Tuning a minibinder against an HxlR family regulator

A helical tryptophan, with its broad aromatic ring, is the most distinctive residue of this site on an HxlR family transcriptional regulator from Pseudomonadota. The binder is a helical protein of 90 residues. All structures and mutation effects here come from computer prediction, and none has been measured.

Target sequence: MEPGSIDTDWREDCAPRRTMEIFATKWTSMILHTLHAQHGGAARNGVLLRSLPGISKKMLVQTLREMEDSGLIDRHVESTVPPAVEYSLTPLGRRFVDLVETVYAWGRANADALDQLQARATSRRNR

Starting binder: SEVEEVIEEIFERLYEIARKNAFVRILGINFFYDVLSGRYKRKGKSIEEVIEEERREFEEMAEILGFSEEDRRDFEEALRLIRRLYRARQ

That tryptophan is the target's Trp106, part of a nonpolar surface with Phe23, Phe96, Leu99 and Val103. The binder's second helix lies along it, flanked by the first and fourth. Mutations are always in the binder, and each variant is compared with its parent, the best design so far.

The thing to know about phenylalanine 23 to asparagine is that it weakens the predicted interaction. In the parent, this second-helix ring rests against the target's own Phe23, Trp106 and Leu117. The variant cannot be placed reliably, plausibly because a small polar amide is a poor substitute among such greasy neighbours. The starting design remains the parent.

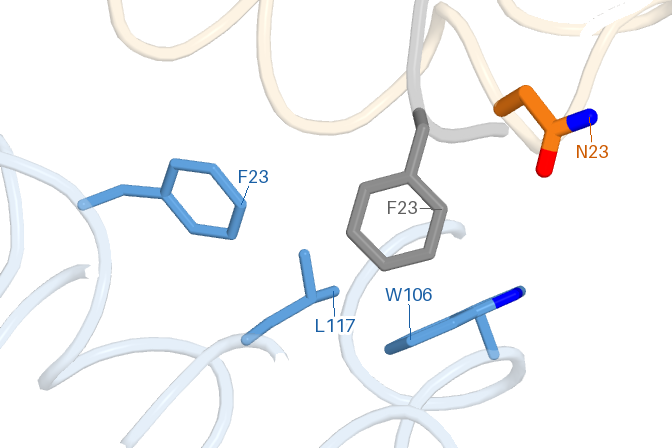
Phenylalanine 23 to asparagine, laid onto the parent's pose, with the old side chain gray, the new one orange, and target Phe23, Trp106 and Leu117 blue. These views use one predicted model apiece and draw its polar contacts as dashes; the text goes by what most predictions agree on, which may be fewer bonds.

As a result of arginine 25 to leucine and isoleucine 26 to valine, much predicted affinity is gained. Arg25 touches target Thr102, whereas leucine reaches Val103 as well. Valine keeps isoleucine's contacts with target Phe23 and Val103, and the binder's Phe23 picks up target Ala113. Leucine likely suits this nonpolar stretch better than a charge does, but the credit belongs to the pair. Both mutations go into the new parent.

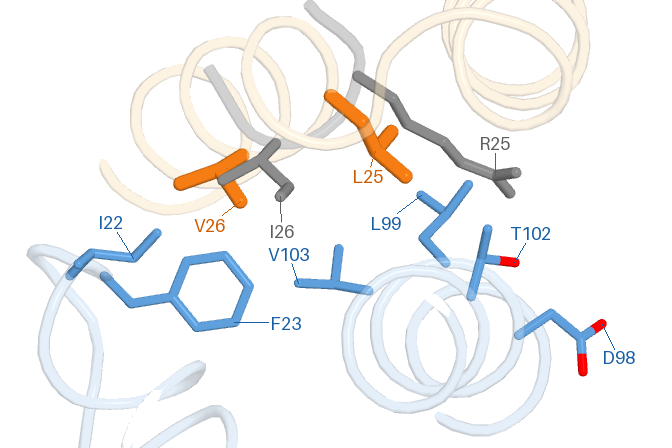
Arginine 25 to leucine and isoleucine 26 to valine, with target Phe23, Thr102 and Val103.

Per the model, phenylalanine 32 to leucine with tyrosine 33 to isoleucine probably lowers affinity a great deal. The parent's Phe32 leans on target Phe96, while Tyr33 lies against Thr25, Thr28, Met67 and Leu72 and hydrogen bonds to Thr28 and Glu66. No dependable complex emerges. Two rings and a hydroxyl disappear together, so the blame cannot be divided, and the pair is dropped.

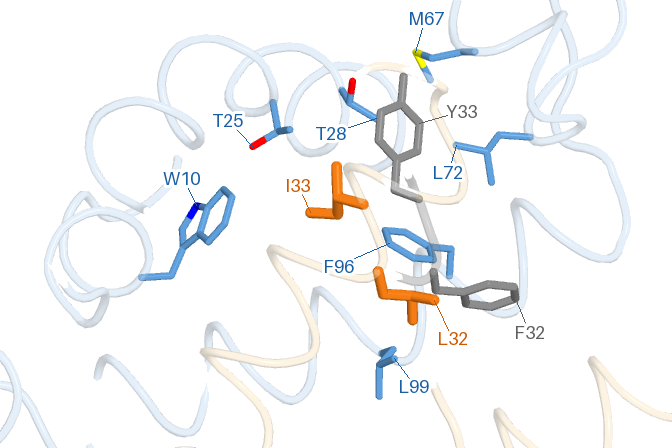
Phenylalanine 32 to leucine and tyrosine 33 to isoleucine, with target Thr25, Thr28, Met67, Leu72 and Phe96.

What matters about leucine 36 to valine is that it sharply weakens the modelled interaction. Further along the second helix, Leu36 nestles against target Ser70, Leu92 and Phe96. With valine, the binder's position becomes uncertain. The shorter side chain may fall short of that surface, and branching next to the backbone is less comfortable in a helix. Leucine stays.

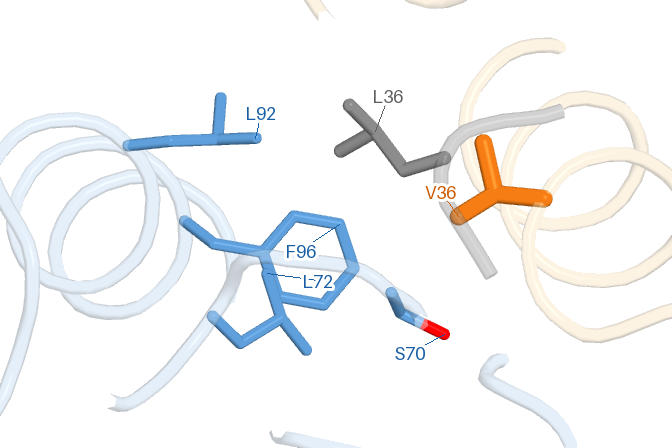
Leucine 36 to valine, with target Ser70, Leu72, Leu92 and Phe96.

With isoleucine 64 to valine, predicted affinity is neither gained nor lost to any real extent. This fourth-helix residue trades contact with target Gln116 for Leu117 and keeps Arg120, which also forms a new salt bridge with binder Glu63. This edge of the interface seems to accept either size, and the parent is unchanged.

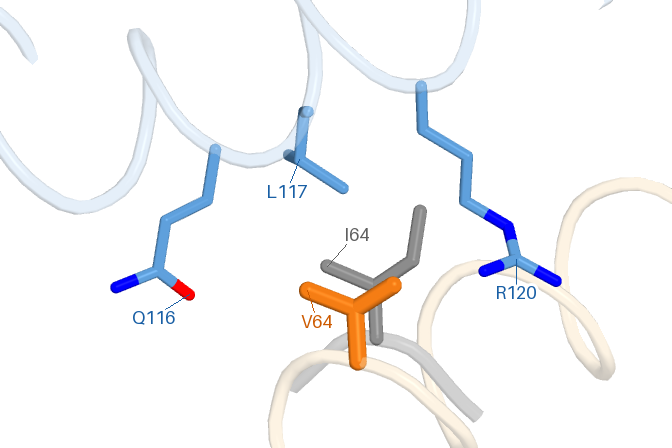
Isoleucine 64 to valine, with target Gln116, Leu117 and Arg120.

The model suggests that glutamate 8 to arginine with isoleucine 29 to alanine cuts affinity heavily. Glu8, on the first helix, forms a salt bridge with target Arg95, and Ile29 covers target Phe96 and Leu99. The variant has no trustworthy placement. Facing like charges or a hole in the nonpolar packing could each account for that, and neither mutation is kept.

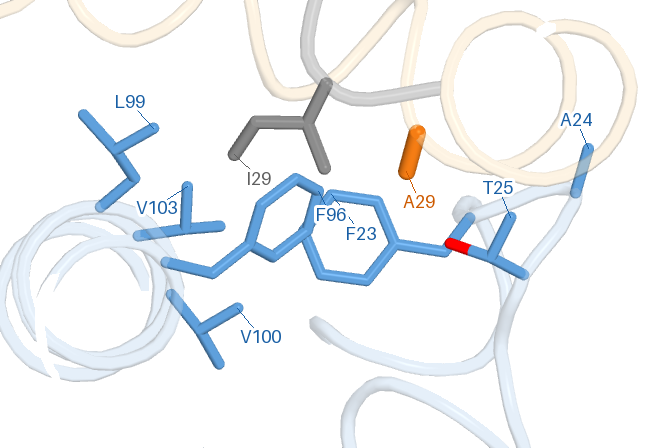
Isoleucine 29 to alanine, laid onto the parent's pose, with target Phe96, Leu99 and Val103.

The point about leucine 36 to phenylalanine is that it greatly weakens the predicted interaction. Leucine's fit against target Ser70, Leu92 and Phe96 gives way to an unresolved complex. Since both a smaller and a larger hydrophobic residue fare badly, this spot appears to select for shape. The parent keeps Leu36.

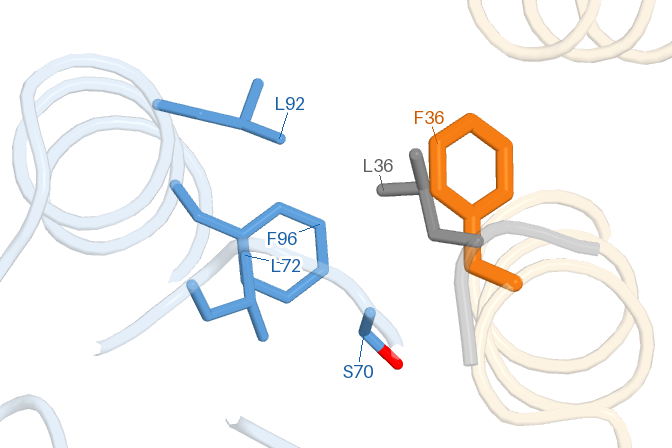
Leucine 36 to phenylalanine, with target Ser70, Leu72, Leu92 and Phe96.

Following tyrosine 33 to alanine, a large amount of computed affinity is lost. Alanine only grazes target Ser70 and Phe96, giving up tyrosine's broad packing and its hydrogen bonds to Thr28 and Glu66. The binder's Phe23 also leaves target Ala113. New salt bridges, from binder Arg39 to target Glu66 and binder Arg42 to target Asp69, do not compensate. This single mutation shows that tyrosine matters, presumably because it serves both nonpolar and polar neighbours, and it stays.

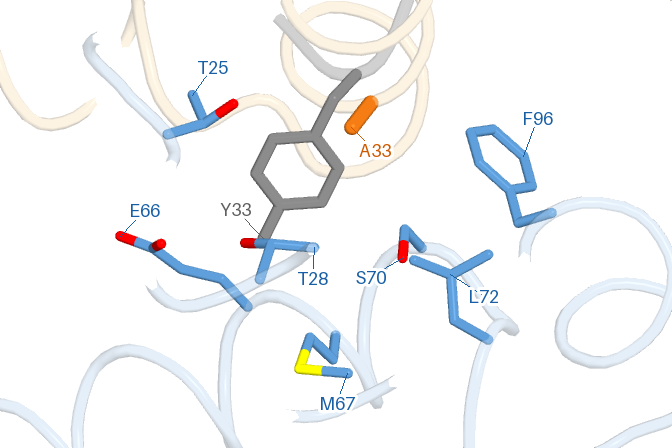
Tyrosine 33 to alanine, with target Thr28, Glu66, Met67, Ser70 and Phe96.

According to the model, asparagine 30 to aspartate with arginine 39 to lysine probably lowers affinity severely. In the parent, Asn30 hydrogen bonds to target Thr25, while Arg39, on the third helix, touches target Glu66 and hydrogen bonds to the backbone of Ala24. The variant finds no convincing arrangement. Both mutations alter hydrogen-bond donors beside the same target loop, so either could be responsible. The pair is discarded.

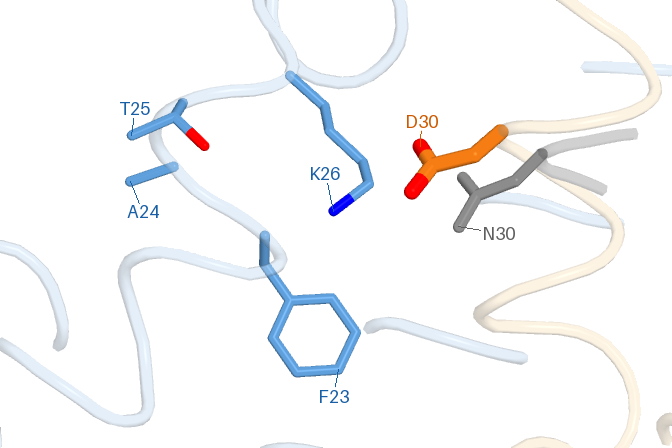
Asparagine 30 to aspartate, with target Phe23, Ala24, Thr25 and Lys26.

The upshot of glutamate 8 to methionine with phenylalanine 32 to leucine is a much weaker predicted interaction. Methionine replaces the salt bridge with packing against target Pro91, Leu92 and Arg95, and Leu32 still touches target Phe96. Binder Glu12 takes over the bridge to Arg95, and binder Ile7 and Tyr15 gain target Leu92 and Asp98. However, the binder's Phe23 loses target Ala113 and Leu117, and its Leu25 loses Thr102. Gains along the first helix may come at the second helix's expense. Neither mutation is retained.

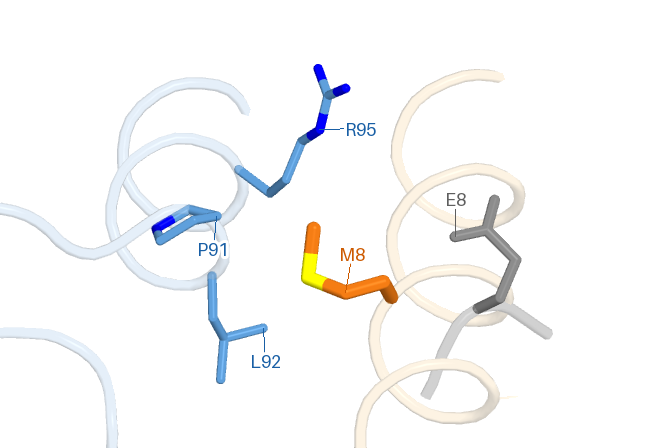
Glutamate 8 to methionine, with target Pro91, Leu92 and Arg95.

After tyrosine 15 to lysine, expected affinity stays about level. The first-helix tyrosine rests on target Leu99, which lysine merely brushes. That contact seems to add little, perhaps because binder Phe11, Leu14 and Ile29 also cover Leu99 in the starting design. The parent keeps its tyrosine.

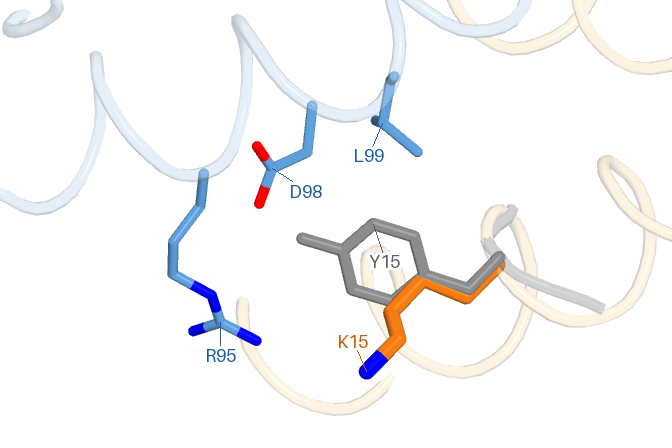
Tyrosine 15 to lysine, with target Arg95, Asp98 and Leu99.

Per the model, leucine 25 to arginine with leucine 36 to phenylalanine probably reduces affinity steeply. The parent's leucines meet target Thr102 and Val103 at one end, and Ser70, Leu92 and Phe96 at the other. The variant cannot be docked with any certainty. Phe36 alone already does this, so the result says little about restoring Arg25. Both leucines remain.

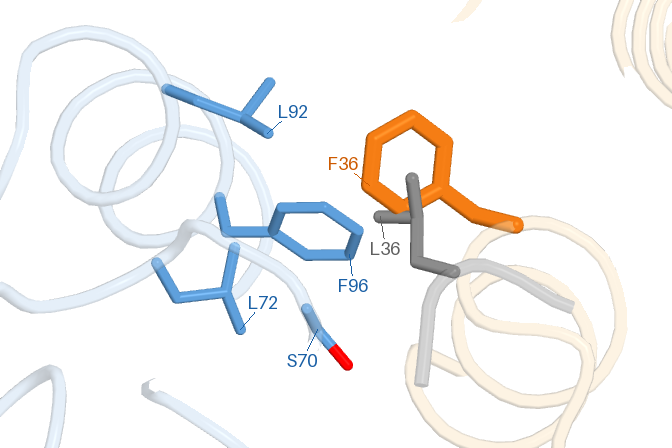
Leucine 36 to phenylalanine, with target Ser70, Leu72, Leu92 and Phe96.

The thing to know about isoleucine 29 to arginine with glutamate 60 to lysine is that the modelled interaction weakens greatly. The first puts a charge where isoleucine meets target Phe96 and Leu99, and the second reverses a fourth-helix charge that pairs with target Arg124. The binding mode becomes unclear. Either could be costly, and both are rejected.

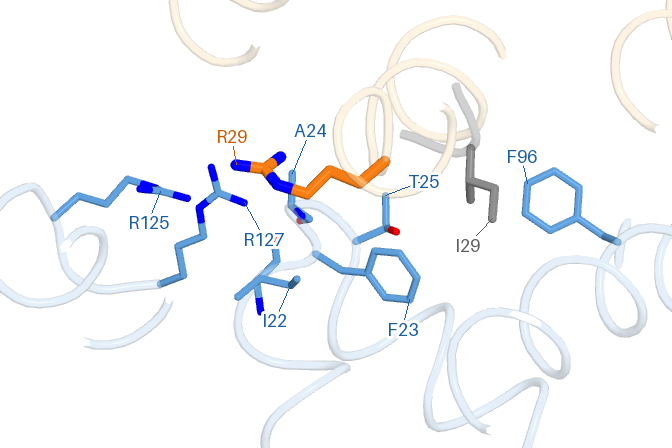
Isoleucine 29 to arginine, laid onto the parent's pose, with target Phe23, Thr25 and Phe96.

As a result of alanine 22 to isoleucine, predicted affinity is gained. Near the start of the second helix, alanine reaches only target Trp106, while isoleucine also meets Thr102 and Val103. The larger side chain likely fills spare room beside the tryptophan, outweighing the lost contact between binder Phe23 and target Ala113. This variant becomes the parent.

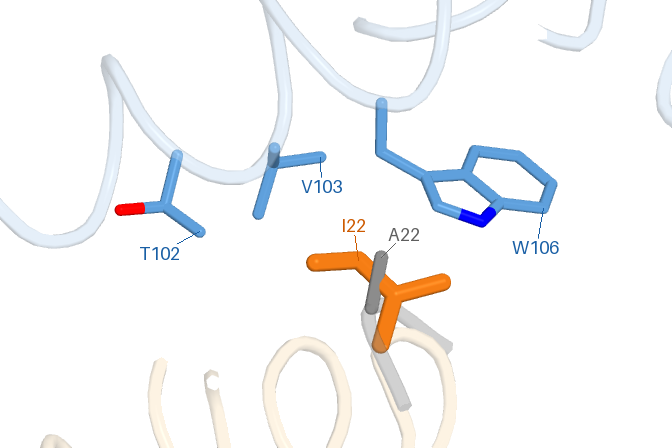
Alanine 22 to isoleucine, with target Thr102, Val103 and Trp106.

In the model, leucine 36 to isoleucine with serine 37 to leucine probably lowers affinity a long way. In this parent, Leu36 contacts target Phe96, and Ser37 skims target Glu66 and Ser70. The variant has no reliable position. Isoleucine may have the wrong shape, in keeping with the other replacements at 36, or Leu37 may crowd its polar neighbours. Neither is carried forward.

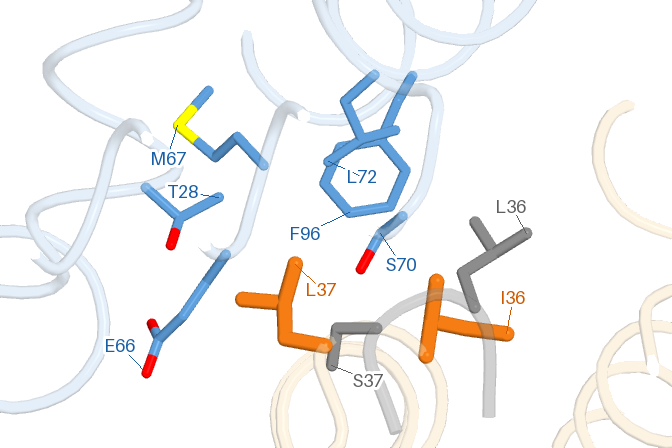
Leucine 36 to isoleucine and serine 37 to leucine, with target Glu66, Ser70 and Phe96.

What stands out about asparagine 30 to aspartate is that it strengthens the predicted interaction. Both side chains sit against target Phe23 and Ala24 and hydrogen bond to the Ala24 backbone, so the contacts do not explain the gain. The result casts suspicion on Lys39 in the earlier pairing, although that parent also lacked Ile22. Asp30 is kept.

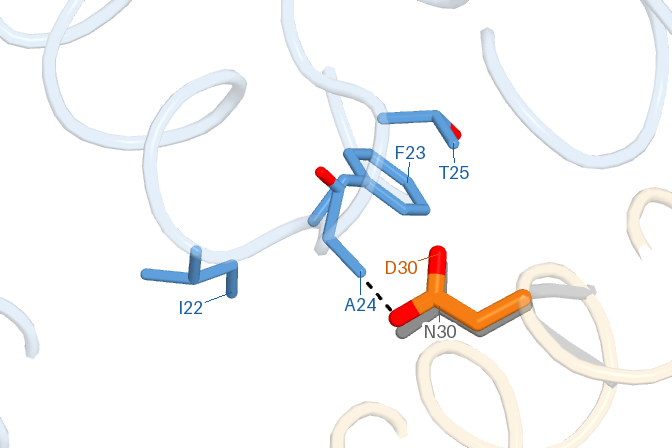
Asparagine 30 to aspartate, with target Ile22, Phe23, Ala24 and Thr25.

The best design overall therefore carries Ile22, Leu25, Val26 and Asp30, all on the second helix. It is predicted to bind far better than the starting design, with a confidently modelled interface.

Final binder: SEVEEVIEEIFERLYEIARKNIFVLVLGIDFFYDVLSGRYKRKGKSIEEVIEEERREFEEMAEILGFSEEDRRDFEEALRLIRRLYRARQ

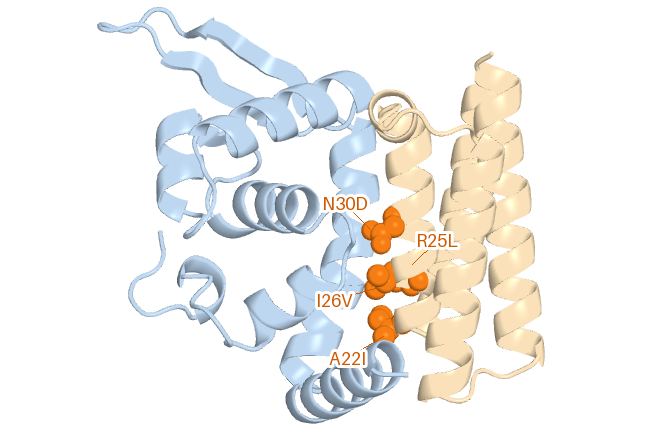
The final complex, with the target pale blue, the binder pale orange, and side chains that differ from the start as orange spheres.

For this target, the predictions favor a binder whose second helix carries the interface. One end needs nonpolar side chains: isoleucine at 22 and phenylalanine at 23 against target Trp106, and leucine at 25 with valine at 26 around target Val103. Further along, they favor aspartate at 30 beside the target's Ala24 backbone, tyrosine at 33 reaching target Met67, Leu72 and Glu66, and leucine at 36 against target Phe96. Binder Glu8, Ile29, Phe32, Ser37, Arg39 and Glu60 are sensible to keep, though they are only tested in pairs. Positions 15 and 64 look more forgiving. The predictions argue against a small polar residue at 23, stripping the ring from 33, resizing 36, or assuming that added peripheral contacts can repay lost central packing.